Recognition of a charged helical surface by an antibody Fv

A lone tyrosine stood among the many charged side chains of this site on a bacterial GTP-binding protein. It lay on a helix, joined by a short loop to another helix rich in aspartate, glutamate and arginine. The binder was an antibody Fv, with its heavy chain (HC) and light chain (LC) each numbered sequentially. All structures and binding effects described here were computed, and only experiment could confirm them.

Target sequence: MIEKHDLHHEFPEYYDRIHELKTHDSHFARLFEEYHDLNREILRIEEGIENTTDEYLEELKKKRLLHKDKLYSMITNN

Starting Fv: VH: EVQLVESGGSVVQPGRALRLSCAASGISIDRGNTYWVRQAPGKGLEWLGVISALLDKTYYADSVKGRFTISRDNSKNTLYLQMNSLRIEDTAVYYCAKEWYSYDDPDSYEEVWGQGTTVTVSS VL: QSVLTQPRSVSGSPGQSVTISCTGTSSDIEKSKSVSWYQQHPGKAPKFMIYDVSKRPSGVPDRFSGSKSGNTASLIISGLQAEDEADYYCSSGFLAIGRVFGGGTQLTVL

In the starting model, that tyrosine, target Y56, was surrounded by HC S52, L55 and Y59 and LC A96. Target D37 paired with HC R31 and accepted a hydrogen bond from HC Y101, while the LC reached the loop at target I49 and N51. Each mutant was compared with the parent sequence, meaning the best design up to that point.

The mutation HC N33K gave a higher predicted affinity. The asparagine, in the first HC loop, had only grazed target E41 and Y56, whereas the longer, positively charged lysine formed a salt bridge with E41. This pairing probably outweighed the loss of the HC S52 hydrogen bond to target Y56 and of HC L54 packing against target L60. The mutant became the parent sequence.

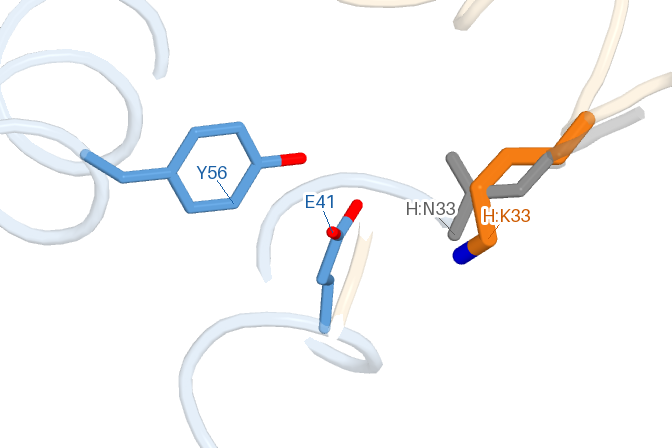
HC N33K near target E41 and Y56, with the old side chain in gray, the new one in orange and target residues in blue. The close-ups each come from a single predicted structure, whose polar contacts are dashed; the discussion ignores those that don't recur across predictions.

Combining HC R31N, L55F and Y103W lowered the predicted affinity. Both new aromatic rings found partners, the phenylalanine adding target K63 and the tryptophan lying against target H8, F32 and H36. The asparagine, however, gave up the salt bridge to target D37, and HC L54 lost its backbone hydrogen bond to K63. The missing charge was a plausible cause, though it was not isolated.

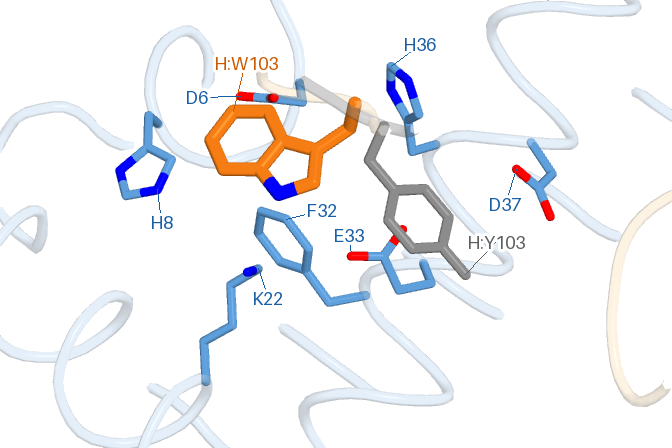
HC Y103W with target H8, F32, E33 and H36 among the surrounding residues.

HC Y103P left the predicted affinity about the same. The tyrosine, in the third HC loop, had rested against target E33 and H36, and proline made no lasting contact, while HC R31 gained a salt bridge to E33. The ring therefore seemed dispensable, or at least easily compensated.

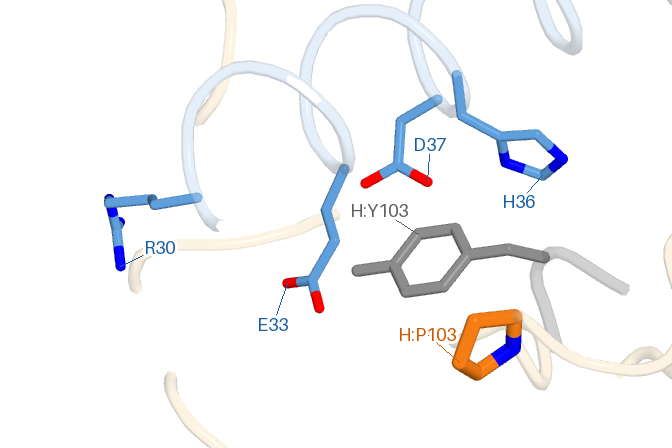
HC Y103P beside target R30, E33, H36 and D37.

For HC L55Y and P106I with LC L95Y, the predicted effect was neutral. HC Y55 shifted away from target Y56 and E59 toward L38 and E41, hydrogen bonding to the latter. HC I106 packed around target R44, and LC Y95 reached target E50. The HC L54 backbone bond to K63 was lost, but the contacts did not clearly explain why so much new packing brought no gain.

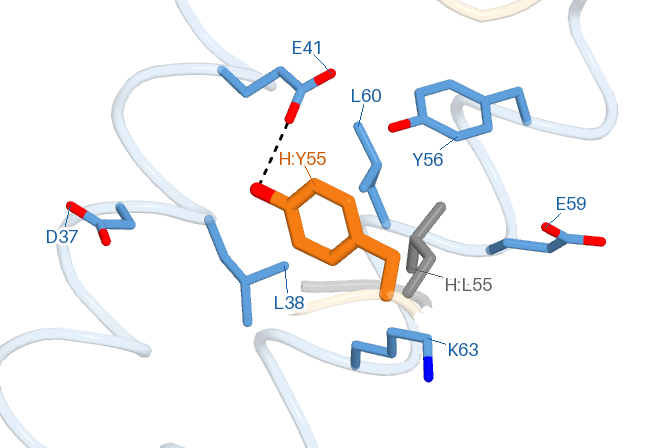
HC L55Y among target L38, E41, Y56, E59, L60 and K63.

The calculation neither favored nor disfavored HC Y101F and S102D with LC L95S. Phenylalanine kept the packing against target D37 and R40 without the hydrogen bond, suggesting that the hydroxyl was not essential. HC position 102 stayed out of contact. LC S95, unlike the leucine, hydrogen bonded to target E41 and E50 and paired backbones with N51.

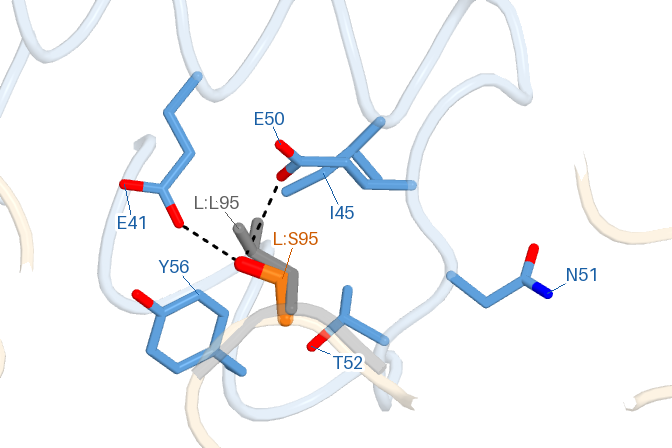
LC L95S near target E41, E50 and N51.

HC Y103P and D105N with LC L95A also made little difference to predicted affinity. Neither new HC residue held on to the target. LC A95 nestled against target I45 and E50 and made the backbone bond with N51, but HC L54 lost its own to K63. Small residues at LC 95 apparently let the loops approach without assuring a net benefit.

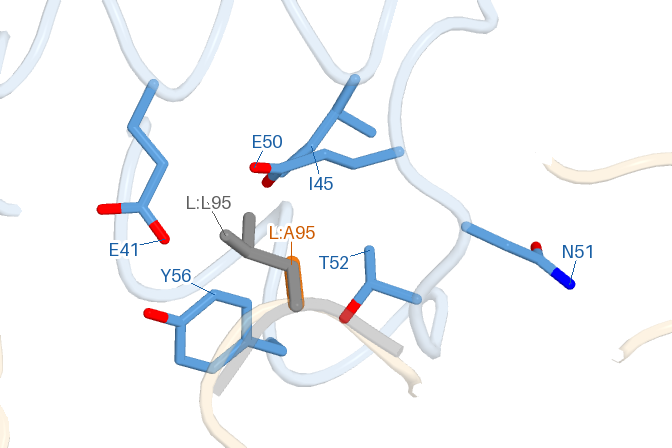
LC L95A near target I45, E50 and N51.

With HC D30S and Y103S and LC L95G, predicted affinity was essentially unchanged. HC position 30 had no stable partner before or after, and HC S103 gave up the ring's contacts with target E33 and H36. The glycine only brushed target N51 and T52, while LC K33 gained a hydrogen bond to the backbone of target E47.

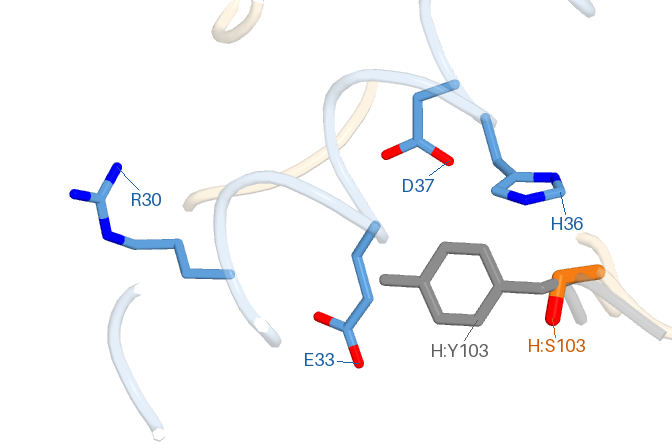
HC Y103S beside target R30, E33, H36 and D37.

The predicted effect of HC R31K, Y59I and S102T was negligible. Lysine preserved the positive charge but paired with target E33 in place of D37, a turn away along the helix. Isoleucine lost the contact with target Y56, and threonine found no partner. Either acid seemed an acceptable counterpart for HC position 31.

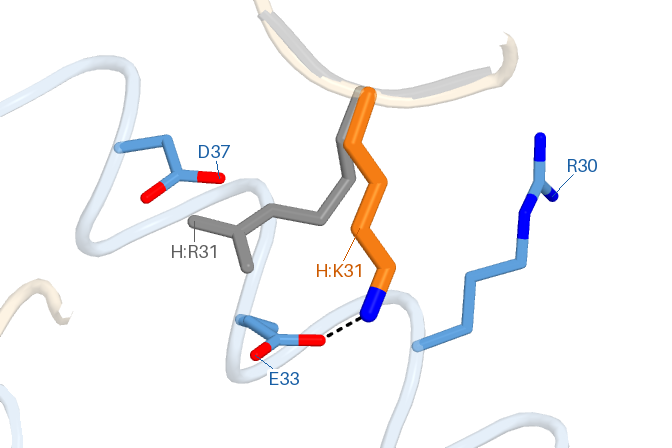
HC R31K near target R30, E33 and D37.

HC R31K, L54F and Y101D together were strongly disfavored by the calculation. No reliable bound arrangement emerged, so new contacts could not be assigned. Since HC K31 had been tolerated, suspicion fell on the other mutations: a bulkier ring at target L38, or an aspartate replacing an aromatic residue beside the negatively charged target D37.

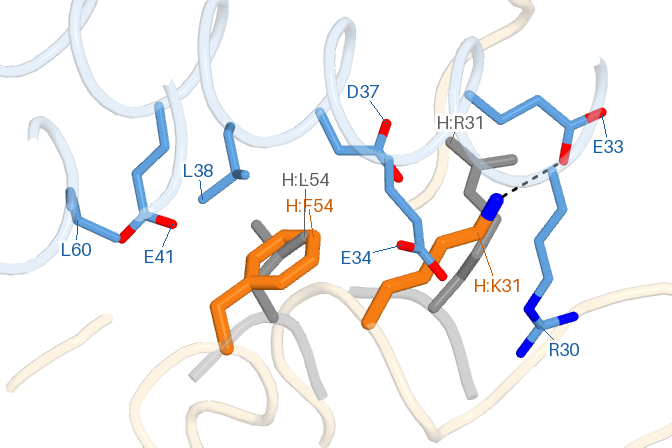
HC L54F and R31K with target E33, E34, D37, L38 and E41.

On its own, HC L54T had no appreciable predicted effect. The leucine, in the second HC loop, had covered target E34, D37 and L38. Threonine kept the L38 contact and the backbone bond to K63, and added a hydrogen bond to E41, perhaps offsetting its smaller surface. HC K33 also gained a salt bridge to target E50.

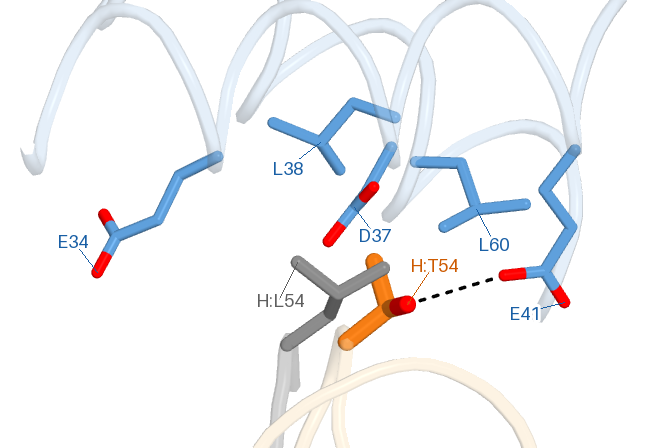
HC L54T near target E34, D37, L38 and E41.

Predicted affinity was lower for HC R31Y, Y103F and D104T. HC Y31 lay against target D37 but could not form a salt bridge, and HC Y101 lost its packing on the same residue. Neither F103 nor T104 of the HC made steady contact. Because losing the contacts at 103 had been tolerated before, the missing positive charge at 31 was again the likelier cause.

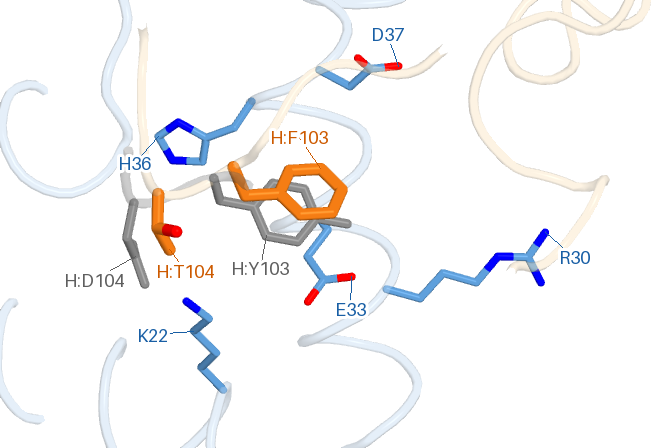
HC Y103F and D104T near target K22, E33, H36 and D37.

HC G32K and L54F with LC F94M produced a predicted affinity close to that of the parent sequence. Where glycine had hardly reached target D37, lysine formed a salt bridge. HC F54 packed where leucine had, though without the backbone bond to K63, and LC M94 retained contact with target N51. The tolerance of F54 here pointed to HC Y101D as the main suspect in the earlier mutant containing both.

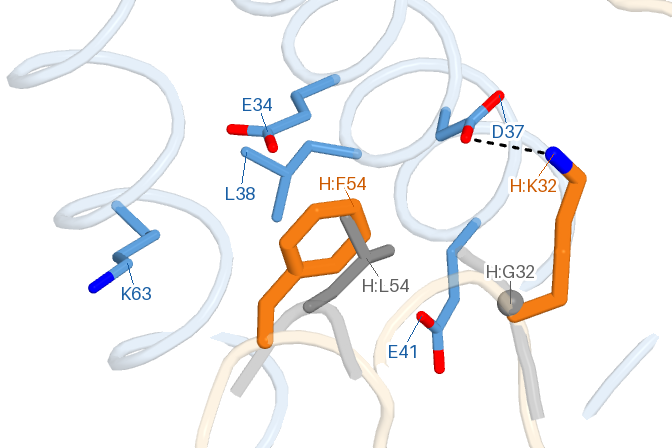
HC L54F and G32K near target E34, D37, L38 and K63.

For HC R31E, L55K and Y101K, the predicted effect was strongly negative, and the complex could not be modelled with confidence. The glutamate reversed a charge facing target D37, while the lysines replaced residues that had packed against target Y56 and L60 and against target R40. Repulsion and lost hydrophobic contact could each have contributed.

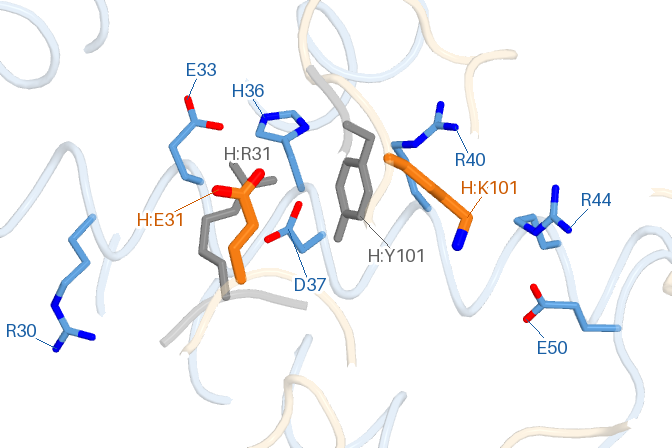
HC Y101K and R31E near target E33, D37, R40 and R44.

The calculation favored HC G32Y with LC L95G and A96H. The tyrosine packed against target D37, which glycine had scarcely reached. LC H96 kept the contact with target Y56 and added a backbone bond with N51, while LC G95 lay lightly against the loop, possibly making room. HC R31 and K33 gained salt bridges to target E33 and E50, although HC Y59 left Y56. No single mutation could be credited, and all three entered the parent sequence.

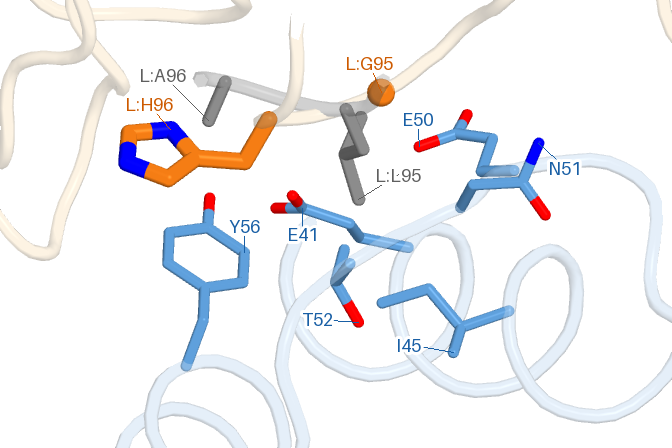
LC A96H and L95G near target E50, N51, T52 and Y56.

HC L55V, D56S and Y103P were neutral in their predicted effect. Valine still packed against target Y56, E59 and L60, losing K63, so a smaller hydrophobic residue appeared sufficient. HC position 56 remained out of contact, and proline gave up the packing against target F32 and H36.

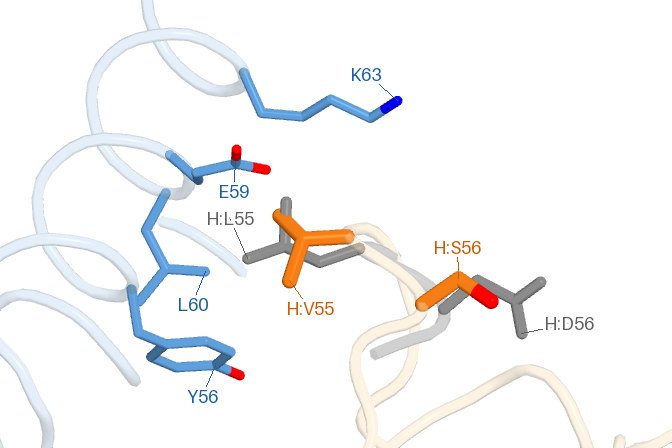
HC L55V and D56S near target Y56, E59, L60 and K63.

HC S52T with LC F94V and I97F raised the predicted affinity. Threonine, like serine, packed against target Y56. LC V94 relinquished its contacts with target E50 and N51, but LC F97 now made a backbone bond with N51 and, unlike isoleucine, reached Y56 as well as T52. LC H96 also gained contact with T52. A closer fit around the loop and tyrosine may explain the joint result, and all three mutations were kept.

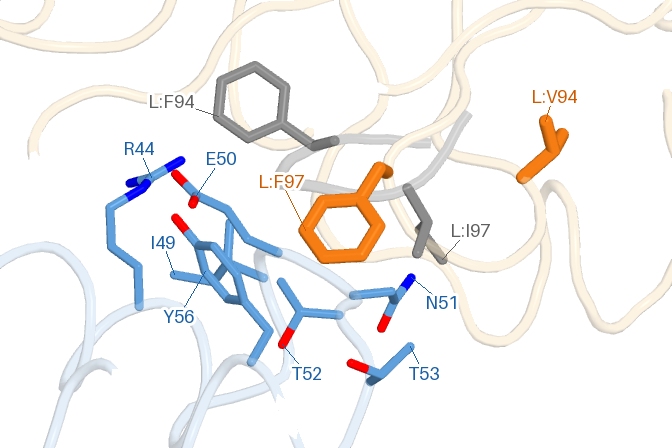
LC I97F and F94V near target E50, N51, T52 and Y56.

This mutant was the best overall, with a predicted affinity far higher than at the start and a moderately confident modelled interface. It carried HC G32Y, N33K and S52T and LC F94V, L95G, A96H and I97F.

Final Fv: VH: EVQLVESGGSVVQPGRALRLSCAASGISIDRYKTYWVRQAPGKGLEWLGVITALLDKTYYADSVKGRFTISRDNSKNTLYLQMNSLRIEDTAVYYCAKEWYSYDDPDSYEEVWGQGTTVTVSS VL: QSVLTQPRSVSGSPGQSVTISCTGTSSDIEKSKSVSWYQQHPGKAPKFMIYDVSKRPSGVPDRFSGSKSGNTASLIISGLQAEDEADYYCSSGVGHFGRVFGGGTQLTVL

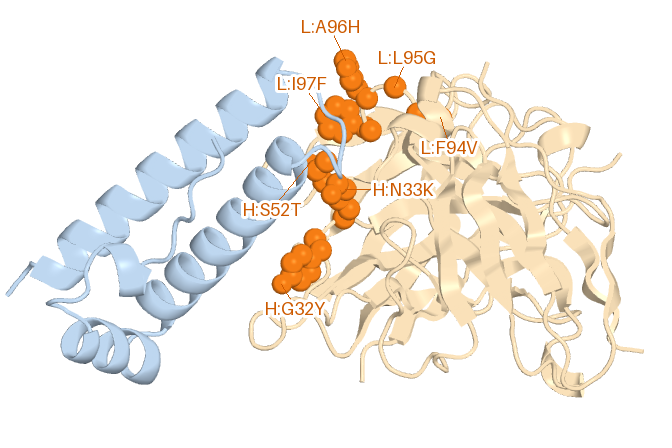
The final complex, with the target in pale blue, the binder in pale orange and side chains differing from the start as orange spheres.

Taken together, the predictions favored positive charge facing the target's acids: arginine or lysine at HC 31 for D37 or E33, and lysine at HC 33 for E41 or, in the final model, E50. They favored aromatic residues at HC 32 and 101, against target D37 and R40. Around target Y56 they favored close packing from HC T52, a hydrophobic residue at HC 55 and LC F97, with LC G95 and H96 alongside and a backbone bond to target N51. Salt bridges from HC D30, HC K57 and LC D52 to target R30, E59 and R44 completed the modelled interface, though their value was not isolated.

HC 54 and 103 accepted varied side chains, and extra contacts alone often brought no predicted gain. The combinations to avoid were those that removed the positive charge at HC 31 or, most severely, included a charged residue in place of the ring at HC 101.